# Reading the interface of a minibinder for a DUF3494 domain

The binder covers a face of the target built mostly from beta strands, with loops at its edges. The target is a DUF3494 domain-containing protein, and this face mixes nonpolar side chains with glutamines and charged residues.

Target sequence: MAGNLGGLTLAPGLYKSTSGLEISSGDLTLDAQGNASAVFIFQMASTLNVAAGLHVILAGGAKASNVFWQVGTSATLDTNSTFIGTIMADQAVSLNTGATLDGRALARIAAVTLDASTVTRPTP

Starting binder, 65 residues: REWNEFIDAVERYADSIPPSPRSSEVRALLRELRREGSSDPPVNSEEGRRLFDEMWEALEKLPER

Modelled complex:
């Protein structure tokens, strides 16, 4: 799929990028379409970047505990962004000032770094 | 039981796609993950890192729709 998810509304499923994914230019909405058990899986070969002040939004009954991001290198949630789901990064996960994550950040090789940011357990 | 919630979600996706040798491999990995993750080890532990690697492999084997 294309590298920028900003401004999109996505149905449940698995989405794979051979490069990176980013959220810029607009918010990303994940629409479970009334199915509270719906799963969103995003796979990418390189980076995940969420631009400052942008949001992942849950709709249609989507739950943070059912959203997953497999990041081939590193993930960055920029200043005051809001993100949802479990991030599994091969290298690092960085949350910049004021960024929030409703979910978990897991880094295989490098660190999870938080700069005045908040990570809460995924909402069931 | 966070590993179990993760495992359950991936299993639901695998159940939603047509059966295949790849989906069978994923299910086998998830069964092993469930056994190994029953103690819910911390991610920064050696056991937690092994579970991370196994989940990573399972995700890589998921067939696209």
């Amino acid at each position: 799929m294309a590298g920028n998810l900003g401004g999109l509304t996505l149905a449940p499923g698995l989405y794979k990028s051979t490069s990176g994914l980013e959220i810029s230019s607009g918010d990303l909405t994940l629409d479970a379409q009334g199915n509270a058990s719906a799963v969103f899986i995003f796979q990418m070969a390189s980076t995940l970047n969420v631009a400052a002040g942008l949001h992942v939004i849950l709709a249609g009954g989507a739950k943070a505990s059912n959203v997953f991001w497999q990041v081939g290198t590193s993930a960055t949630l920029d200043t005051n962004s809001t993100f949802i789901g479990t991030i599994m990064a091969d290298q690092a996960v960085s949350l910049n000032t004021g960024a929030t994550l409703d979910g978990r950040a897991l880094a295989r090789i490098a660190a999870v770094t938080l700069d005045a940011s908040t990570v809460t357990r995924p909402t069931p | 039981r966070e590993w179990n919630e993760f495992i359950d979600a991936v299993e639901r996706y695998a159940d939603s796609i047509p059966p295949s040798p790849r989906s069978s491999e994923v299910r086998a990995l998830l069964r092993e993950l469930r056994r190994e993750g029953s103690s819910d080890p911390p991610v920064n532990s050696e056991e937690g890192r092994r579970l991370f690697d196994e989940m990573w492999e399972a995700l890589e084997k998921l067939p696209e729709r």

All structures and outcomes here are computed from models of the interface, not measured. Each candidate is built on and compared with the template, the best design so far. Substitutions are always in the binder, and the residues they touch are the target's.

## 1. P21S and V43I

P21 in helix 2 has no stable contact, while loop residue V43 rests on target L106. What do serine and isoleucine do here?

The candidate matches the template in silico and is set aside. S21 stays clear and I43 still meets L106, so the extra carbon apparently adds little.

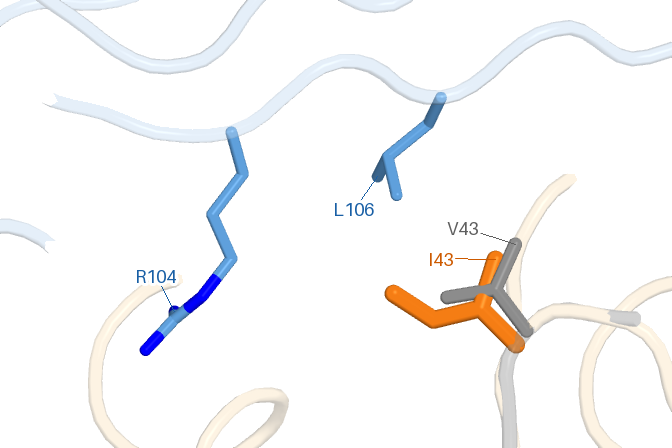
V43I near target R104 and L106, with the old side chain gray, the new one orange and target residues blue. Only one of the repeated predictions is pictured each time, with dashes for its possible hydrogen bonds; only those that persist from model to model count as bonds in the text.

## 2. E2Q

E2 in helix 1 forms salt bridges with target R104 and R121. What happens when it loses its charge?

Performance in silico is level, and the template stays. Q2 hydrogen-bonds to R104 and lets go of R121, suggesting that these salt bridges are dispensable.

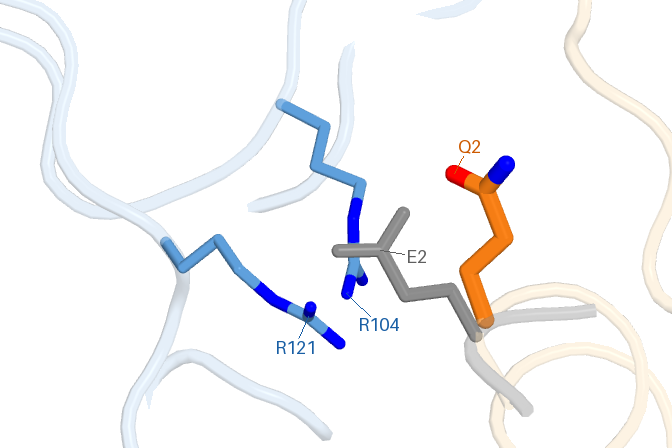
E2Q near target R104 and R121.

## 3. F6L and R49G

F6 in helix 1 lies against target F68, T86 and M88; R49 in helix 3 grazes R108. How do smaller residues fare?

They tie with the template in silico and are dropped. L6 loses M88 and G49 makes no lasting contact, but binder V10 reaches F68, perhaps compensating.

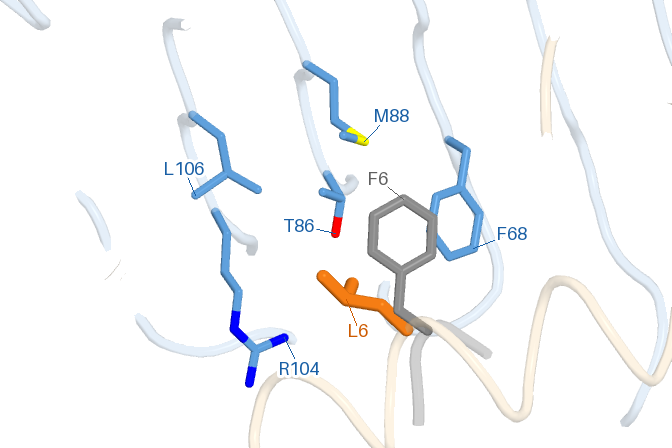
F6L near target F68, T86 and M88.

## 4. Y13H and L62E

Y13 in helix 1 covers target G13, L14, V39 and I41, and loop residue L62 also touches L14. What follows from histidine and glutamate?

The candidate underperforms severely in silico and is discarded. It cannot be placed reliably on the target. Both substitutions bring polarity to a nonpolar patch, a plausible cause, though their effects cannot be separated.

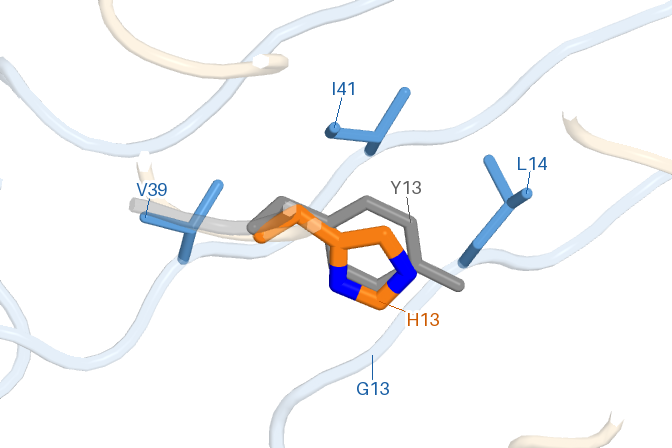
Y13H near target G13, L14, V39 and I41.

## 5. E60N

E60 in helix 3 only brushes target Q43 and Q70. Does a shorter, neutral amide matter?

It does: E60N outperforms the template in silico and replaces it. N60 hydrogen-bonds to Q43 and, through its backbone, to K16. The pose shifts, bringing binder W3 onto M88 and moving binder F52 and W56 to new partners, so the gain may reflect this broader reseating.

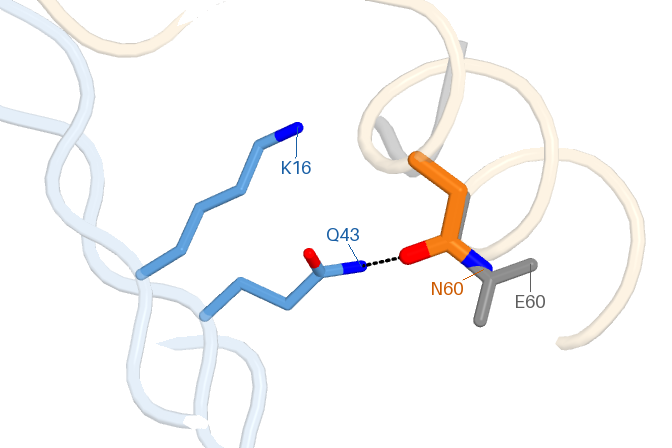
E60N near target K16 and Q43, with the old binder laid onto the new pose.

## 6. F52Y and W56S

In helix 3, F52 now contacts target Q70, M88, A89, D90 and R108, while W56 spans Q43, M44, A45, Q70 and G72. What about tyrosine and serine?

This pair underperforms in silico and is not kept. Y52 retains its contacts and adds a hydrogen bond to the V71 backbone. S56 hydrogen-bonds to Q43 but loses tryptophan's broad coverage, the likelier cost.

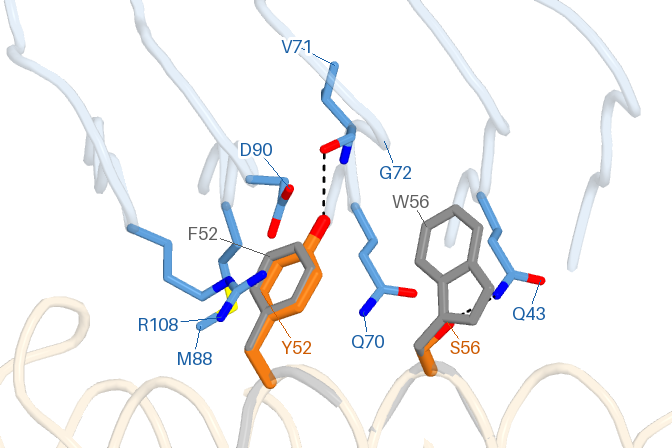
F52Y and W56S near target Q43, Q70, V71, G72, M88, D90 and R108.

## 7. E64D

E64, in the closing loop, leans on target K16 and hydrogen-bonds to its backbone. Does a shorter acid change things?

The two designs are comparable in silico, so E64 stays. D64 touches K16 without the hydrogen bond, which seems to contribute little.

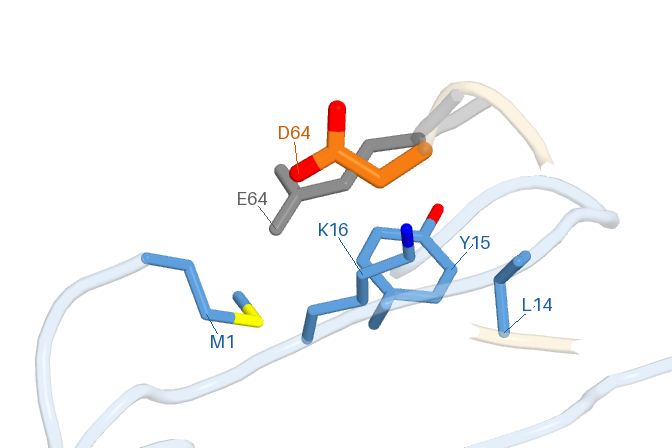
E64D near target L14, Y15 and K16.

## 8. E5D and F52Y

E5 in helix 1 touches target F68 and forms a salt bridge with R104; F52 sits among Q70, M88, A89, D90 and R108. How do these conservative substitutions compare?

The candidate holds even in silico and is not adopted. D5 keeps both partners, while Y52 gains the V71 backbone bond but loses A89, possibly an even trade.

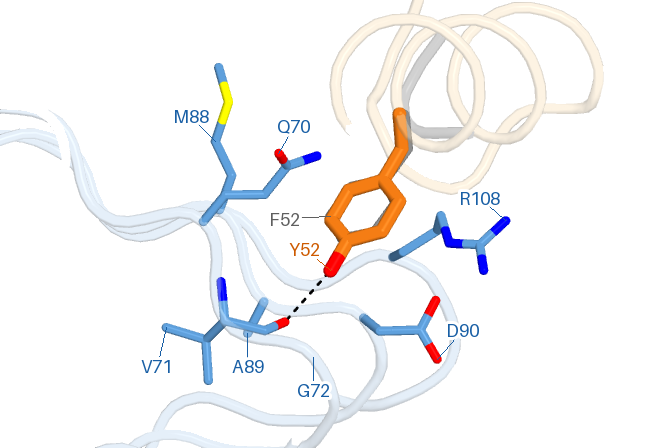
F52Y near target Q70, V71, M88, A89, D90 and R108.

## 9. L59R

L59 in helix 3 nestles among target L14, I41, Q43 and Q70. How does arginine fare there?

It underperforms by a wide margin in silico, and L59 stays. No dependable placement emerges, probably because a long, charged side chain fits poorly against L14 and I41.

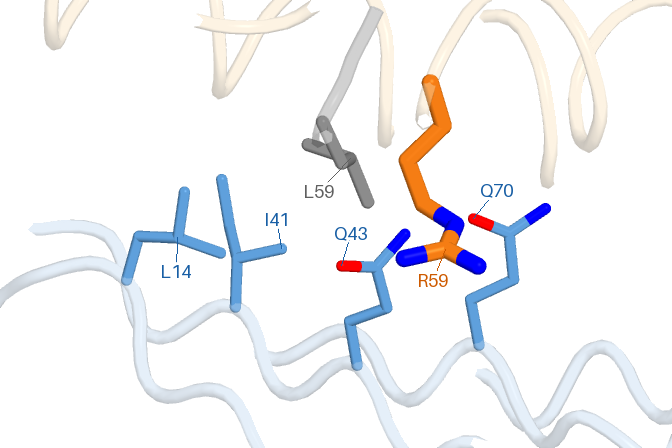
L59R near target L14, I41, Q43 and Q70, with the variant laid onto the earlier pose.

## 10. W56Y and L62I

W56 stretches across target Q43, M44, A45, Q70 and G72, and L62 touches L14. What comes of swapping each for a close relative?

The result underperforms in silico and is left behind. I62 preserves its contacts, but Y56 loses M44, A45 and G72. As with serine, reduced coverage is the likely problem.

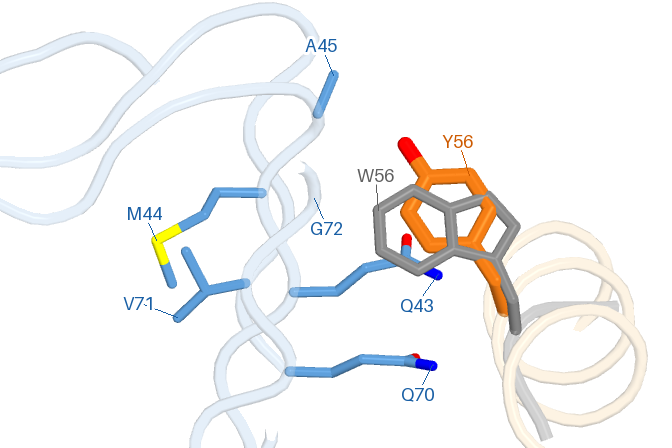
W56Y near target Q43, M44, A45, Q70 and G72.

## 11. E2I and F52Y

E2 now lies against target R104 and L106 without a salt bridge; F52 contacts Q70, M88, A89, D90 and R108. What do isoleucine and tyrosine bring?

Together they outperform the template in silico and are carried forward. I2 keeps the same neighbors, and Y52 bonds to the V71 backbone while losing A89 and R108. A nonpolar residue may suit L106, but neither substitution is tested alone.

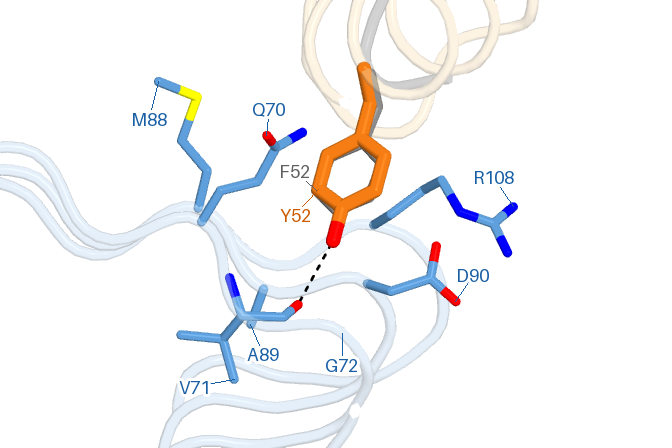
F52Y near target Q70, V71, M88, D90 and R108.

## 12. E64P

E64 rests against target K16. What does a rigid proline do?

In silico it makes no appreciable difference, and the template stands. P64 still touches K16, again suggesting a tolerant position.

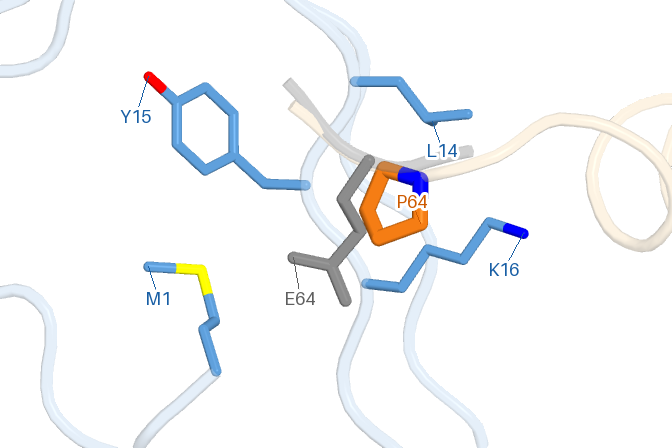
E64P near target L14, Y15 and K16.

## 13. E5I

E5 contacts target F68 and pairs with R104. How does a nonpolar residue compare?

E5I underperforms in silico and is rejected. I5 keeps F68 but forfeits the salt bridge, and binder I2, A9 and V10 also lose contacts. The acid probably helps position helix 1.

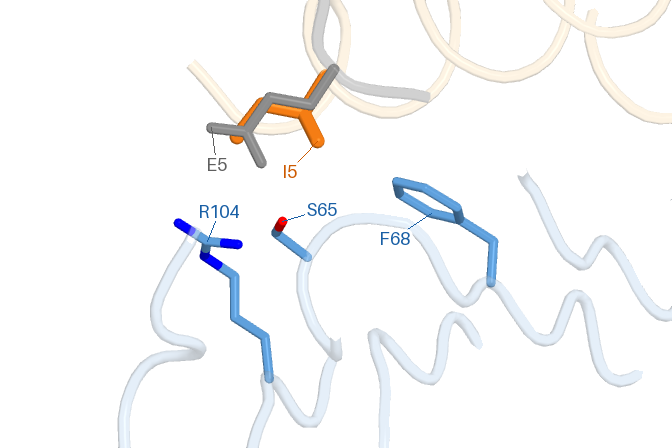
E5I near target F68 and R104.

## 14. S38V

S38 in helix 2 has no regular target partner. Does valine change the outcome?

The candidate is on par in silico and is not retained. V38 also stays off the target, which likely explains the tie.

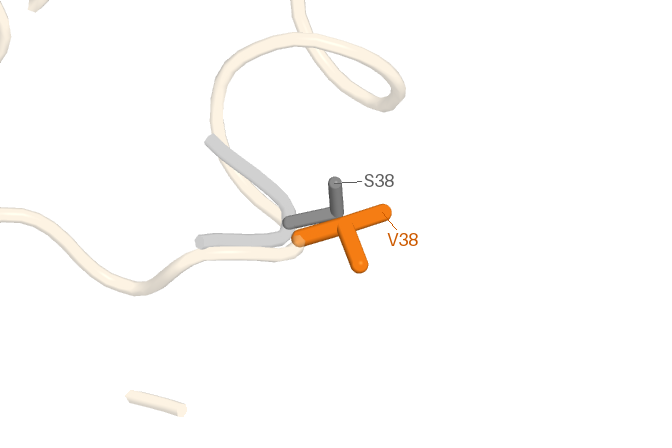
S38V, with no target residue close enough to draw.

## 15. E5D and E47L

E5 meets target F68 and R104, while E47 in helix 3 makes no sustained contact. What happens with aspartate and leucine?

This candidate outperforms in silico and becomes the template. D5 keeps both partners and L47 has none. Elsewhere, binder R49 gains hydrogen bonds with R108 and binder D53 forms a salt bridge to it. These may help, although similar contacts accompany the E64P tie, so the cause is uncertain.

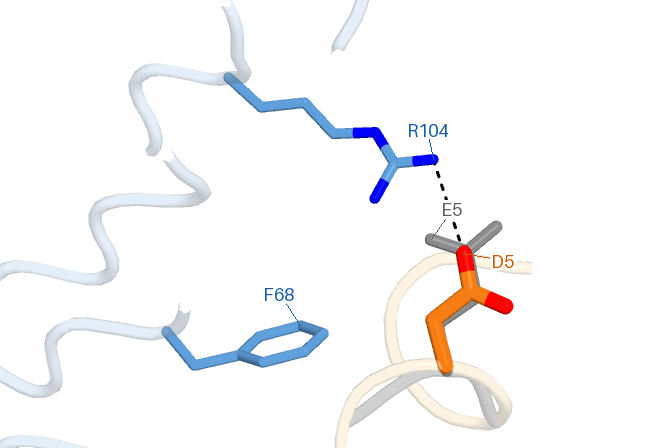
E5D near target F68 and R104.

## 16. R12L and P63D

R12 in helix 1 touches target V39 and hydrogen-bonds to N66 and the S37 backbone; loop residue P63 skims L14. How do leucine and aspartate fare?

They underperform in silico, leaving the template unchanged. L12 keeps only V39, D63 remains marginal, and binder R49 loses its bonds to R108. The missing hydrogen bonds are a plausible cause.

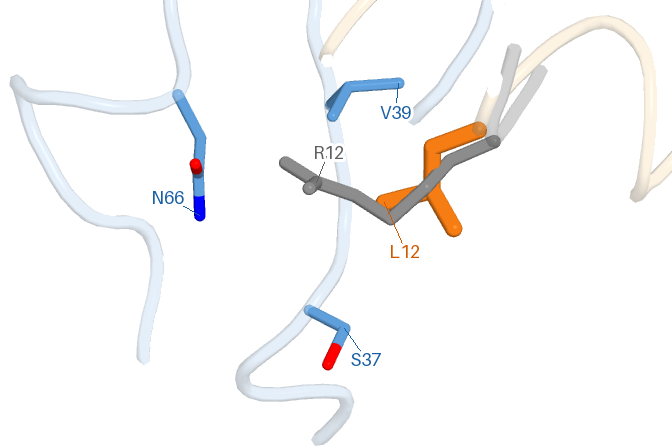
R12L near target S37, V39 and N66.

## 17. V43E and Y52F

V43 lies against target L106, A107 and R108. Y52 touches Q70, M88, A89, D90 and R108 and bonds to the V71 backbone. What follows from adding a charge and removing a hydroxyl?

The candidate underperforms in silico and is dropped. The pose shifts: E43 pairs with R104 but leaves A107 and R108, and F52 loses its hydrogen bonds. Either substitution could drive the rearrangement.

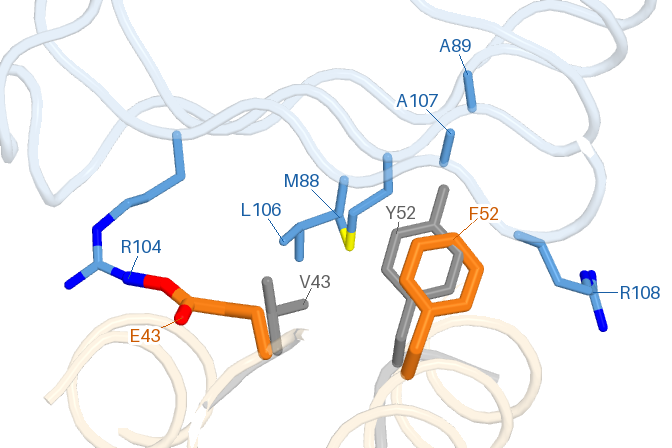
Y52F and V43E near target M88, R104, L106 and R108, with the old binder laid onto the new pose.

## 18. F6L and R49E

F6 contacts target F68, Q70 and M88, while R49 now lies along R108 and hydrogen-bonds with it. What do leucine and a reversed charge do?

The pair underperforms heavily in silico and is discarded. The pose moves, L6 loses Q70 and E49 disengages. F6L is tolerated alongside R49G in candidate 3, but that template lacks these R108 bonds, so their loss may matter here. Neither substitution can be singled out.

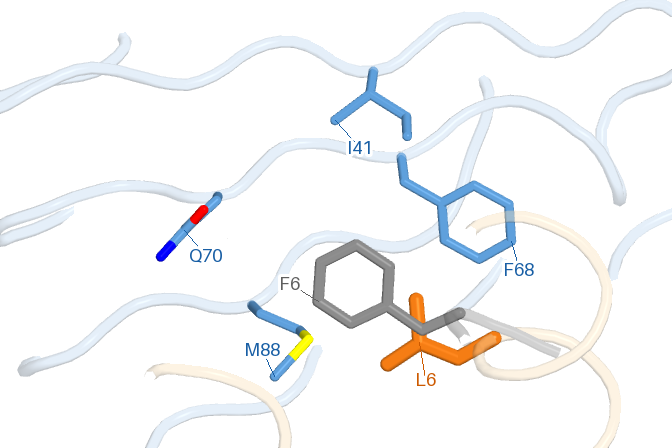
F6L near target F68, Q70 and M88.

## 19. R1Q and L29R

Neither R1 at the binder's start nor L29 in helix 2 holds a target contact. How do glutamine and arginine compare?

The candidate outperforms the template in silico and succeeds it. Q1 just grazes R104 and R29 stays away, so the contacts do not explain the gain.

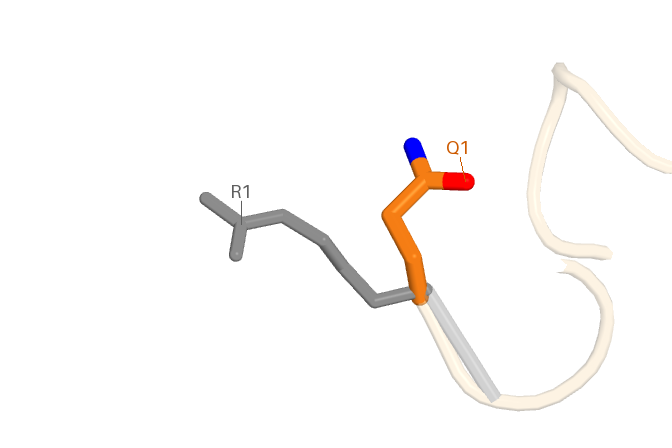
R1Q, with no target residue close enough to draw.

## What the predictions favor

Candidate 19 is the best design, far outperforming the start in silico with a confidently predicted interface. It carries R1Q, E2I, E5D, L29R, E47L, F52Y and E60N.

Final sequence: QIWNDFIDAVERYADSIPPSPRSSEVRARLRELRREGSSDPPVNSELGRRLYDEMWEALNKLPER

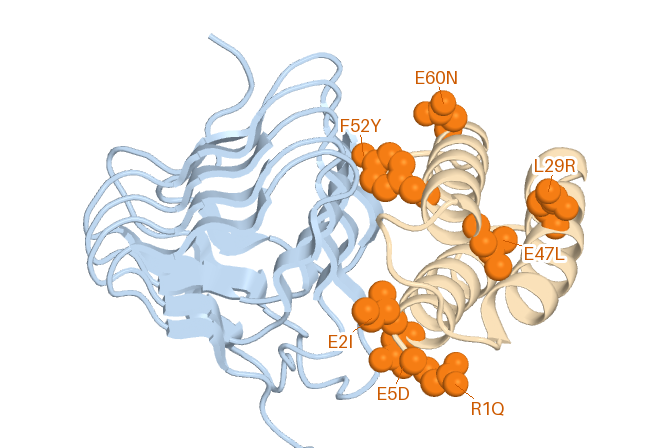
The final complex, with the target pale blue, the binder pale orange and side chains that differ from the start as orange spheres.

The predictions favor nonpolar cover over target L14 and its neighbors, supplied by binder Y13 and L59. In helix 3, they favor a broad tryptophan at binder position 56, a neutral amide at 60 beside target Q43, and an aromatic at 52 across target Q70 and M88.

In helix 1, the preferred design places binder I2 against target L106, F6 over target F68 and M88, an acid at 5 facing target R104, and R12 within hydrogen-bonding reach of target N66. Binder V43, R49 and D53 gather around target R108. Binder position 64 tolerates variety.

Avoid introducing charge near target L14 and I41, shrinking binder W56, or removing the acid at binder position 5. Many of these preferences rest on paired substitutions, and all remain predictions.